# Designing a Nanobody against a DUF1857-Domain-Containing Protein

The target is a DUF1857-domain-containing protein from Aspergillaceae, and the binder is a nanobody.

Target sequence: MTQSYTTSTSLCSSTPTMLTLNIAYTEPVNNSSDPSIPVLTQEQVWNGLKLKARHPQDFIPSLDDSRILEERDDGTYIVREAHVAANLHESPMAGKWVREECQLHAPVRTYFTLPGGSVVENIVSIGHDQNLYLTFTYDWKLADIEPGTSEAEKAKDEHMRIAISSVQGTIRALRRMAEEGTL

Starting nanobody sequence: QVQLQESGGGLVQAGGSLRLSCAVSGSSFDFALMGWYRQAPGKQREFVASITDFGFEIYRDSVKGRFTISRDNAKNTVYLQMNSLKPEDTAVYYCNARPFFSRKRKKRGDYWGQGTQVTVSS

This is the structural model for those sequences.
Amino acid sequence: MTQSYTTSTSLCSSTPTMLTLNIAYTEPVNNSSDPSIPVLTQEQVWNGLKLKARHPQDFIPSLDDSRILEERDDGTYIVREAHVAANLHESPMAGKWVREECQLHAPVRTYFTLPGGSVVENIVSIGHDQNLYLTFTYDWKLADIEPGTSEAEKAKDEHMRIAISSVQGTIRALRRMAEEGTL
Amino acid sequence: QVQLQESGGGLVQAGGSLRLSCAVSGSSFDFALMGWYRQAPGKQREFVASITDFGFEIYRDSVKGRFTISRDNAKNTVYLQMNSLKPEDTAVYYCNARPFFSRKRKKRGDYWGQGTQVTVSS
């Protein structure tokens, strides 16, 4: 953490050790081979992503509350907090509020800036086969992890598991909301 | 009404194993999250493990590698397999179920079982 004249400034790379980890994961939204699963439109998926930005506990089981702190640009920029359920995870954030800045780019993506500078995007797109796909991307800033170590590889594996789970869980939540008529 | 019934607790020597069960009645086995919590005398209830409706498992660090959560939808039951038990694992273990959120409801509440005692002797 040292600024120094003696380097052209130095330098400082005196910042703490940090792993930057870029992950993306995609799933098809619809499965037309199973008639028990509702078919979602892009508008329905987008409405769900807007709801996720404003009410993340509807999609993320480890959250139990949320609140809007700031809203601008006709609702396309929001600052929100989400409450991590106490005792649900062994996490330093358990029982605390996490602040996120959210930008909504209708009808295709939401963009989240997290504490510490990490970025998450939720993207709905049309593929070559004309099907809808849901992609989450992550630019994680993980403090105190040295790149190129076994700890870095474990973090990559764990965050990939979380990414897969998050996409799958969001799609399942969207399907349930569509069945309830709330999208 | 949804009811959660735990079983499988008991007394076991350190290093031993127990398997807890939580049977769900009064609703289809369709919860966003099912899990296990524990409470030792004089301490706060703490998270042990959870599993989502699509099978994603989350563990407290101190039990990771020793405990395994699973669910059997045909039997409406969630399990906690506890291996390599330590005296520090002594507690009442509670089953928890978190329903899916619905915008037609004001707020979801969790369901809790009555608890089952696990005692690990040295």
């Amino acid at each position: 953490m040292t600024q120094s004249y003696t380097t052209s400034t130095s330098l400082c790379s005196s910042t703490p050790t940090m792993l930057t980890l870029n992950i993306a994961y995609t799933e098809p939204v619809n499965n037309s081979s199973d008639p028990s699963i509702p078919v979602l439109t892009q508008e329905q998926v987008w409405n769900g992503l807007k709801l996720k930005a404003r009410h993340p506990q509807d999609f993320i089981p480890s959250l139990d509350d949320s609140r809007i702190l700031e809203e601008r640009d006709d609702g396309t920029y929001i600052v929100r907090e989400a409450h991590v359920a106490a005792n649900l995870h062994e996490s330093p954030m358990a029982g605390k509020w996490v602040r996120e800045e959210c930008q909504l780019h209708a009808p295709v993506r939401t963009y989240f800036t997290l504490p510490g500078g990490s970025v998450v995007e939720n993207i709905v797109s049309i593929g070559h086969d004309q099907n809808l796909y849901l992609t989450f991307t992550y630019d994680w800033k993980l403090a105190d992890i040295e790149p190129g170590t076994s700890e870095a590889e474990k973090a990559k594996d764990e965050h990939m598991r979380i990414a897969i789970s998050s996409v799958q869980g969001t799609i399942r939540a969207l399907r349930r909301m569509a069945e309830e008529g709330t999208l | 009404q949804v009811q959660l019934q735990e079983s499988g607790g008991g007394l076991v020597q350190a290093g031993g194993s127990l398997r807890l069960s939580c049977a769900v009645s009064g609703s289809s086995f369709d919860f966003a999250l099912m899990g296990w919590y524990r409470q030792a005398p004089g301490k706060q209830r703490e998270f042990v493990a959870s599993i989502t409706d699509f099978g994603f498992e989350i563990y407290r660090d101190s039990v990771k590698g020793r405990f395994t959560i699973s669910r059997d939808n045909a039997k409406n039951t969630v399990y906690l397999q506890m291996n390599s038990l330590k005296p520090e694992d002594t507690a009442v273990y509670y089953c928890n179920a978190r329903p899916f959120f619905s915008r037609k409801r004001k707020k979801r509440g969790d369901y809790w079982g009555q608890g089952t005692q696990v005692t690990v002797s040295s």

Both the structures and the binding effects described here are computed predictions; none of them has been measured.

## Round 1: D53W/R98Y/F101V/S102G

The first round placed one mutation in CDR2, D53W, and three in CDR3: R98Y, F101V and S102G. Per the model, the set probably impairs recognition of the target, so the starting design remained the incumbent. In that design, the binder's D53 formed a salt bridge with the target's R172, R98 hydrogen-bonded to the backbone of P61, and F101 packed against D58, while S102 made only slight contact with E180. The variant's placement was too uncertain for new contacts to be read. One plausible cost is the negative charge at position 53, which tryptophan cannot supply to an arginine.

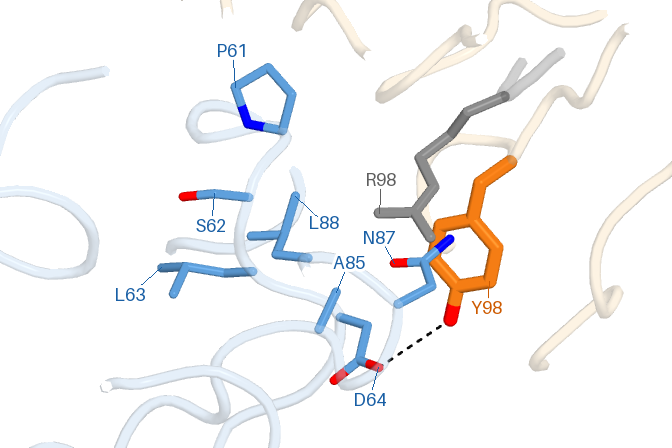
Close-up of R98Y, with the old side chain in gray, the new one in orange and the target's residues, including P61, N87 and L88, in blue. These views use one predicted model apiece and draw its polar contacts as dashes; the description keeps to bonds found in a majority of the models.

## Round 2: F54V/I58Y

Both mutations of this round fell in CDR2. F54V/I58Y: a far better binder, by prediction, and the new incumbent, so V54 and Y58 were carried forward. The smaller V54 kept all the neighbors F54 had had on the target, namely S165, Q168, G169 and R172. At position 58, the isoleucine had made no steady contact, whereas the tyrosine packed against L88 and H89. Elsewhere, Y37 gained a hydrogen bond to the backbone of N87 and T52 packed on P61, while R98 lost its bond to the backbone of P61. The new aromatic contact at position 58 probably contributed, though the two mutations were not tested apart.

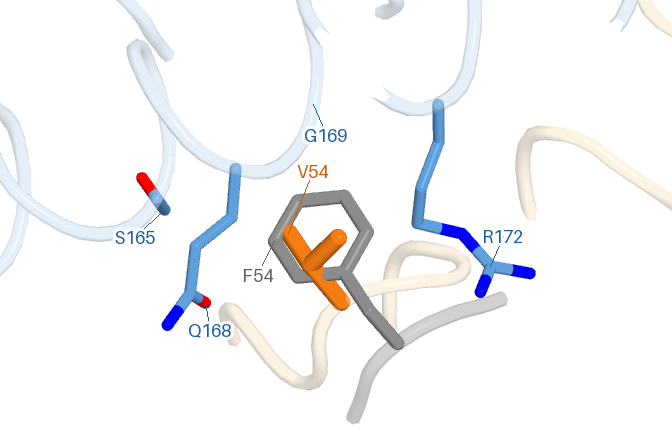
Close-up of F54V beside the target's S165, Q168, G169 and R172.

## Round 3: F56P/F101Y

Next came F56P in CDR2 and F101Y in CDR3. With both in place, predicted binding fell sharply, and the incumbent stood. F56 had rested on R161, I162 and S165, in a helix of the target, and F101 had packed against Q57. The model could not place the variant with confidence, so its own contacts are unknown. Proline is smaller than phenylalanine and has no aromatic ring, which may have cost the packing at position 56.

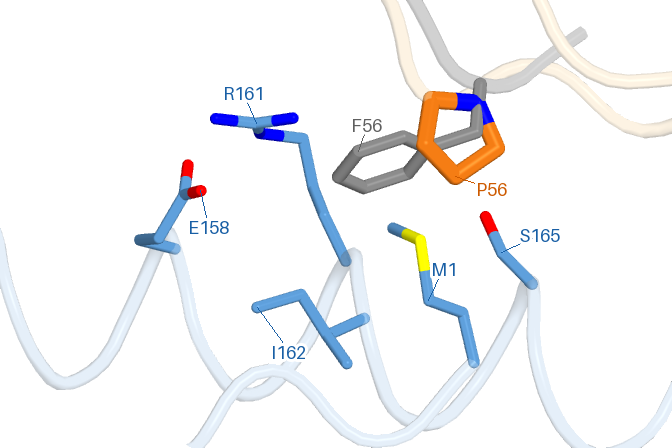
Close-up of F56P, with the target's R161, I162 and S165 among the residues drawn.

## Round 4: F56K/Y58Q/R103W/K104N

This round changed two CDR2 residues, F56K and Y58Q, and two in CDR3, R103W and K104N. In the quadruple variant, the binder's predicted hold on the target was much weaker, and the incumbent was kept. Before the change, F56 packed on R161, I162 and S165, and Y58 on L88 and H89. R103 packed on L51 and hydrogen-bonded to the backbone of T182, while K104 had no steady partner. No reliable pose emerged for the variant. F56K would bring a positive charge close to the target's R161, a likely source of repulsion, but the other three mutations may share the blame.

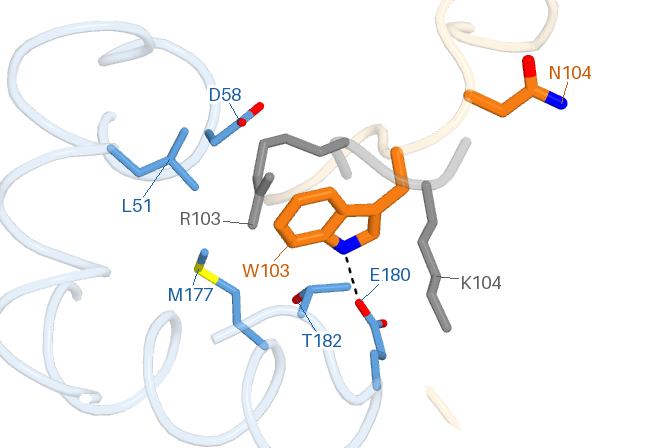
Close-up of R103W and K104N near the target's L51, D58, E180 and T182.

## Round 5: A32E/Y58R/R98V/F101W

Four mutations came together here: A32E in CDR1, Y58R in CDR2, and R98V and F101W in CDR3. The modeled complex suggests that the set, versus the incumbent, greatly loosens binding to the target, so it was not adopted. In the incumbent, Y58 packed on L88 and H89, and F101 on Q57. A32 only grazed P61, and R98 had equally slight contact with A85 and N87. The variant's pose was again uncertain. Losing the aromatic ring of Y58 is one probable cost. Nothing here shows whether tryptophan at position 101 helped or hurt.

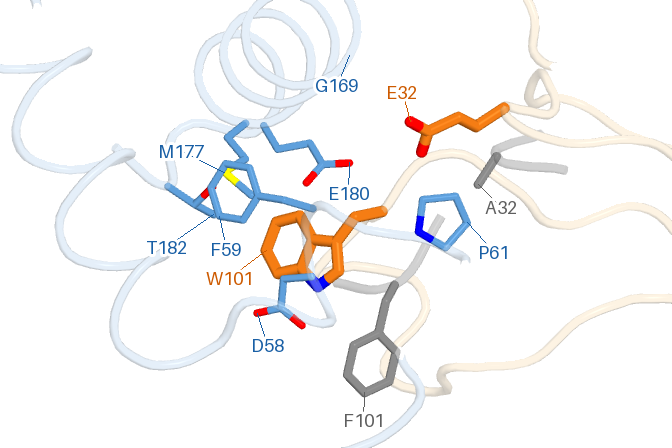
Close-up of F101W and A32E, with the target's D58, P61 and E180 among the residues drawn.

## Round 6: R103L/R105H

Both mutations lay in CDR3. Per the model, R103L/R105H probably impairs recognition of the target severely, and the incumbent held its place. R103 had been the working residue of the pair, packing on L51 and hydrogen-bonding to the backbone of T182; R105 had no steady contact. How the variant would sit on the target could not be settled. Leucine's side chain cannot form hydrogen bonds, so the link to T182 was presumably lost.

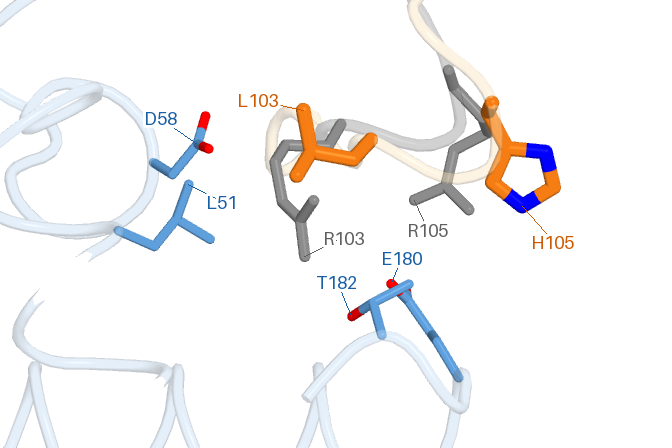
Close-up of R103L and R105H near the target's L51, D58, E180 and T182.

## Round 7: R98N/F100Q/R103H/K107E

All four mutations of this round were in CDR3. R98N/F100Q/R103H/K107E: a far worse binder, according to the prediction, and the incumbent stayed. F100 had packed on the target's R176, and R103 on L51 while also bonding to the backbone of T182. R98 made only marginal contact with A85 and N87, and K107 none that lasted. The variant gave no dependable pose. Glutamine lacks the flat aromatic ring that F100 had set against R176, which may explain part of the loss.

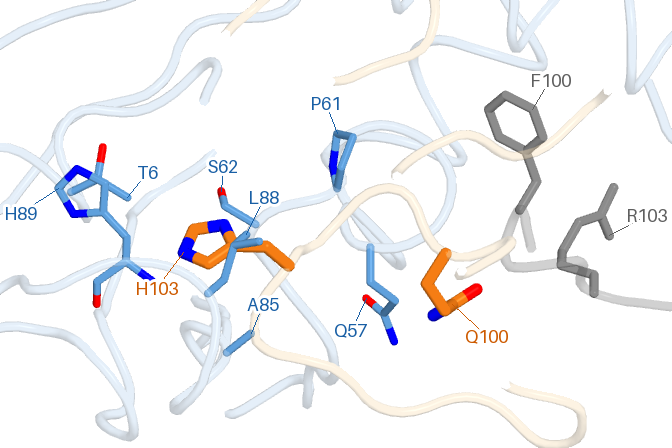
Close-up of R103H and F100Q, with the variant laid onto the earlier design's pose and the target's Q57, P61 and L88 among the residues drawn.

## Round 8: T52L/F101T

This round paired T52L in CDR2 with F101T in CDR3. With these mutations in place, binding was predicted to fall, and neither was kept. This time the contacts could be read. L52 still packed on P61 and added S62. T101 exchanged the packing of F101 on Q57 for a hydrogen bond to D58. A32 now packed on P61 and R98 hydrogen-bonded to its backbone, but R103 no longer packed on L51. Several contacts were gained, so the tally does not explain the result; the loss of a large aromatic side chain at position 101 is one possible reason.

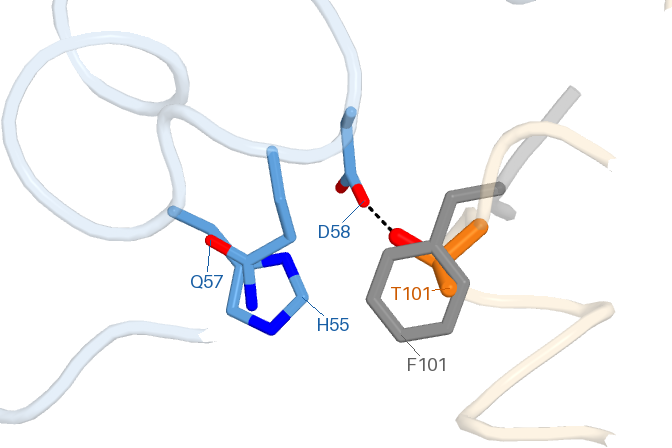
Close-up of F101T beside the target's H55, Q57 and D58.

## Round 9: D53E/Y58K

Two CDR2 residues changed, D53E and Y58K. In this variant, the binder's hold on the target was predicted to be weaker, and the incumbent survived. E53 kept the negative charge and formed salt bridges with both R172 and R176, where D53 had reached only R172. K58, however, lost the packing of Y58 on L88 and H89. The whole pose shifted: L33 and T52 came away from P61 and F47 from H89, while A32 and R98 gained contacts with P61 and E57 formed a backbone hydrogen bond to R161. Losing the aromatic ring at position 58 may have outweighed the extra salt bridge.

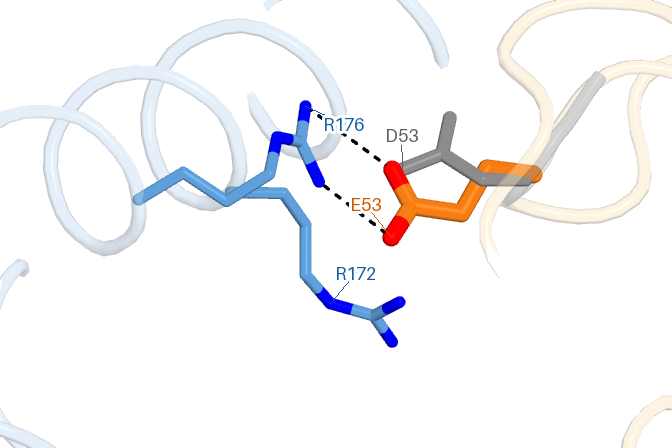
Close-up of D53E beside the target's R172 and R176.

## Round 10: R98K/F100H

Two CDR3 mutations followed, R98K and F100H. The modeled complex suggests that the pair, versus the incumbent, tightens binding to the target. It became the new incumbent, carrying K98 and H100 forward. H100 still packed on R176, as F100 had, and added a hydrogen bond to it. K98 made only slight contact with P61. K104 gained packing on E180, while T52 lost P61, F101 lost Q57 and R103 lost L51. Histidine is both aromatic and polar, so it can pack and hydrogen-bond at once, a likely advantage here.

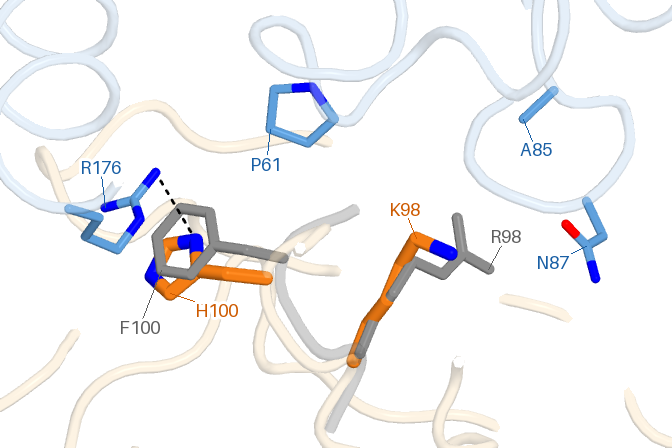
Close-up of F100H and R98K, with the target's P61, A85, N87 and R176.

## Round 11: H100F/F101Y

This round restored phenylalanine at position 100 and put tyrosine at 101, both in CDR3. Per the model, H100F/F101Y probably impairs recognition of the target, and the incumbent kept H100 and F101. F100 still packed on R176 but without the hydrogen bond. Y101 packed on D58, just as F101 had, and K104 lost its contact with E180. The missing hydrogen bond at position 100 is a plausible cause, although F101Y was changed at the same time.

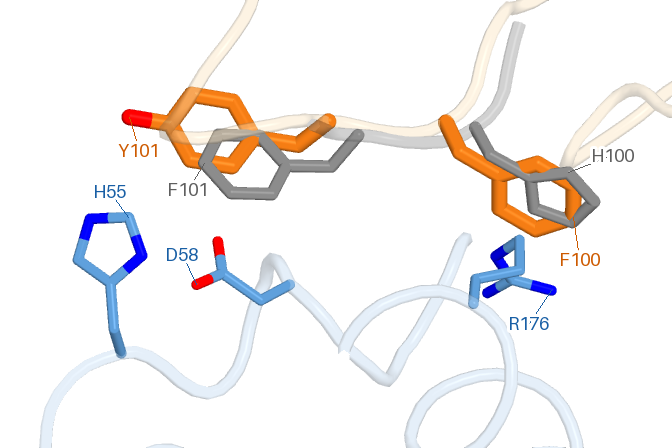
Close-up of F101Y and H100F beside the target's H55, D58 and R176.

## Round 12: F29S/E57P/P99G/F101W

The four mutations were F29S in CDR1, E57P in CDR2, and P99G and F101W in CDR3. F29S/E57P/P99G/F101W: a better binder, by prediction, and the new incumbent with all four carried forward. F101 had packed on D58 alone; W101 packed on Q57, D58 and D64. Positions 29 and 99 had no steady contact before or after, and E57 had only brushed R161. R108 gained hydrogen bonds to the backbone of Q57 and I60, and T52 packed on P61 again. Against this, D53 lost a salt bridge with R176, and S102 and K104 lost contacts with E180. Tryptophan's larger surface probably helped, but F101W also appeared in the failed set of round 5, so its benefit may depend on its companions.

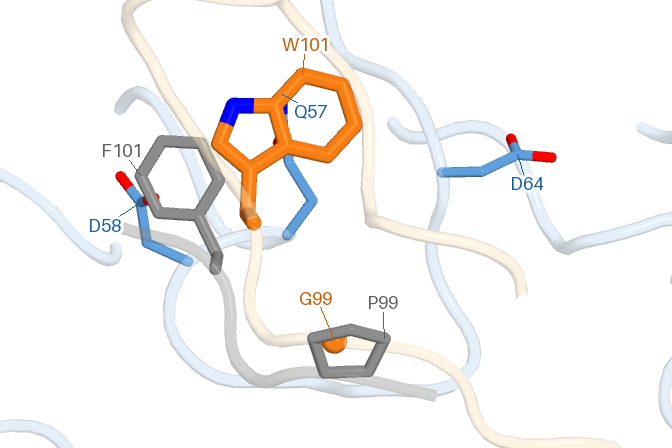
Close-up of F101W and P99G beside the target's Q57, D58 and D64.

## Round 13: T52Y/R108I

Here T52Y in CDR2 was joined by R108I in CDR3. With both in place, predicted binding fell steeply, and the incumbent remained. Y52 did well by its contacts, packing on P61 and H89 and hydrogen-bonding to H89. R108 had packed on P61 and bonded to the backbone of Q57, I60 and L63; I108 touched nothing steadily. L33 also lost P61, and D53 and V54 lost some of their packing, despite new contacts from K98, W101 and S102. Isoleucine's side chain cannot hydrogen-bond, which probably accounts for much of the damage.

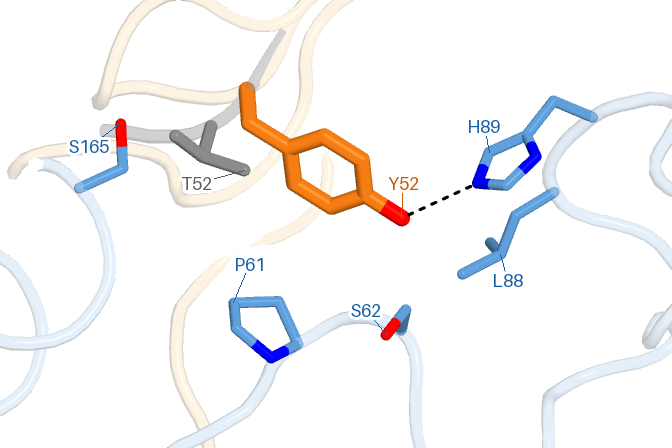
Close-up of T52Y, with the target's P61, L88 and H89 among the residues drawn.

## Round 14: D53N/P57I

Both mutations were in CDR2. In the D53N/P57I variant, the binder's hold on the target was predicted to be much weaker, and the incumbent was retained. D53 had packed on R172 and formed a salt bridge with it; N53 kept only a hydrogen bond from its own backbone. Position 57 had no steady contact with either residue. T52, F56 and W101 each lost a contact, while W101, R103 and K104 gained others. Asparagine is close to aspartate in size but uncharged, so the lost salt bridge is a reasonable suspect.

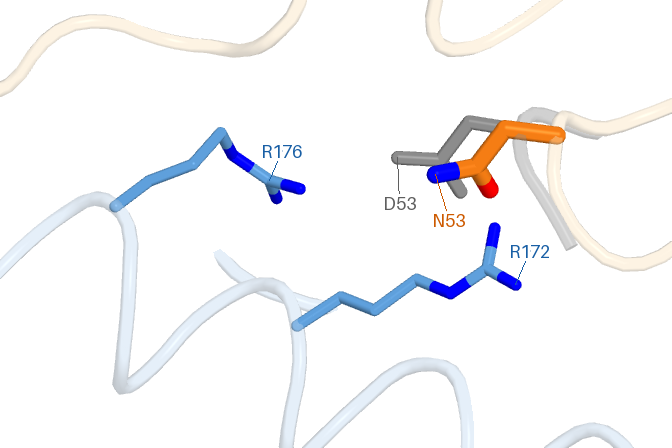
Close-up of D53N beside the target's R172 and R176.

## Round 15: F56W/P57I

P57I returned, now beside F56W, again in CDR2. The modeled complex suggests that the pair, versus the incumbent, greatly loosens binding to the target, so F56 and P57 stayed. W56 still packed on R161 and I162 but lost S165. T52, V54 and W101 each lost a contact, whereas D53 gained a salt bridge with R176, K98 packed on L88 and W101 hydrogen-bonded to D58. Tryptophan may simply be too bulky here. Yet P57I was common to this round and the last, so it may carry some of the blame in both.

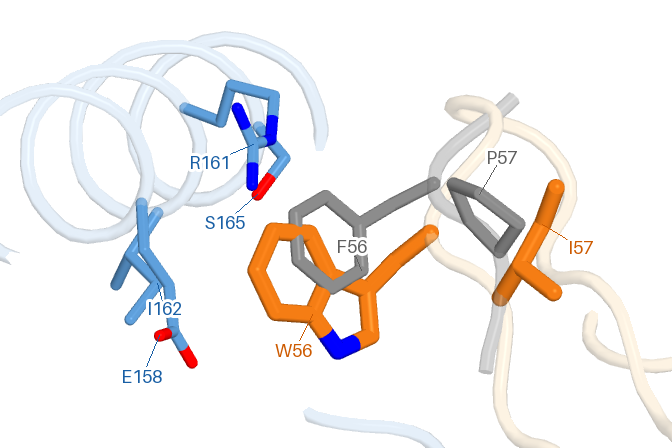
Close-up of F56W and P57I beside the target's E158, R161, I162 and S165.

## Round 16: A32L/Y58I

This round combined A32L in CDR1 with Y58I in CDR2. Per the model, the pair probably impairs recognition of the target, and the incumbent was unchanged. L32 packed on P61 just as A32 had. I58 barely met H89, on which Y58 had packed, and both T52 and R108 lost their packing on P61. The missing aromatic ring at position 58 is again a likely factor.

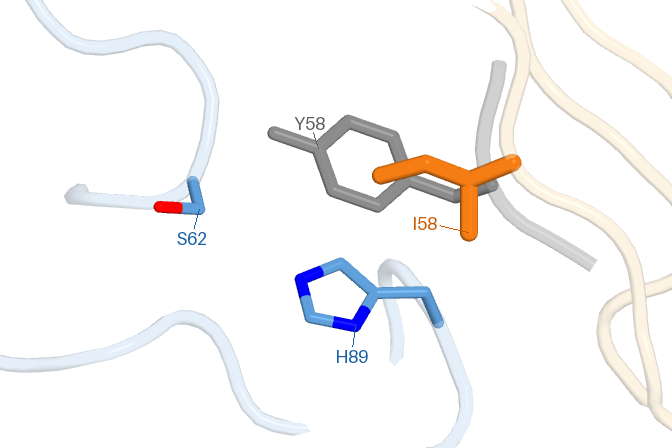
Close-up of Y58I beside the target's S62 and H89.

## The Final Design

The best design overall was the incumbent from round 12, predicted to bind far better than the starting nanobody. It carries F29S, F54V, E57P, I58Y, R98K, P99G, F100H and F101W.

Final nanobody sequence: QVQLQESGGGLVQAGGSLRLSCAVSGSSSDFALMGWYRQAPGKQREFVASITDVGFPYYRDSVKGRFTISRDNAKNTVYLQMNSLKPEDTAVYYCNAKGHWSRKRKKRGDYWGQGTQVTVSS

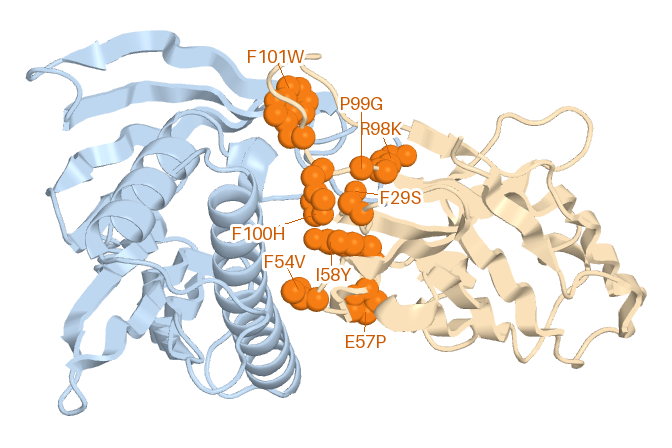
The whole final complex, with the target in pale blue, the binder in pale orange and the side chains that differ from the start as orange spheres.

## What This Target Wants from a Binder

The predictions favor a binder that matches each part of the site with a different chemistry. Toward the target's arginines, R172 and R176, they favor an acid at position 53 and an aromatic at 100. Neutral replacements for D53 fared worse, and so did glutamate, though only alongside Y58K. Histidine at 100 looks better than phenylalanine, and glutamine appeared only in a failed set.

Position 56 favors phenylalanine against R161, I162 and S165: proline, lysine and tryptophan all came with large predicted losses, always in company. Position 58 favors tyrosine against L88 and H89, since every set that replaced it lost ground. Valine suffices at 54.

Around Q57, D58 and P61, tryptophan at 101 is promising but unproven in isolation. R108, with its hydrogen bonds to the target's backbone, is best left alone, as is R103, whose replacements all failed within larger sets. Small residues at 32 and 52 also seem safest. The main things to avoid are removing the charge at 53, giving up the aromatic rings at 56 and 58, and placing isoleucine at 57, which twice accompanied a large predicted loss.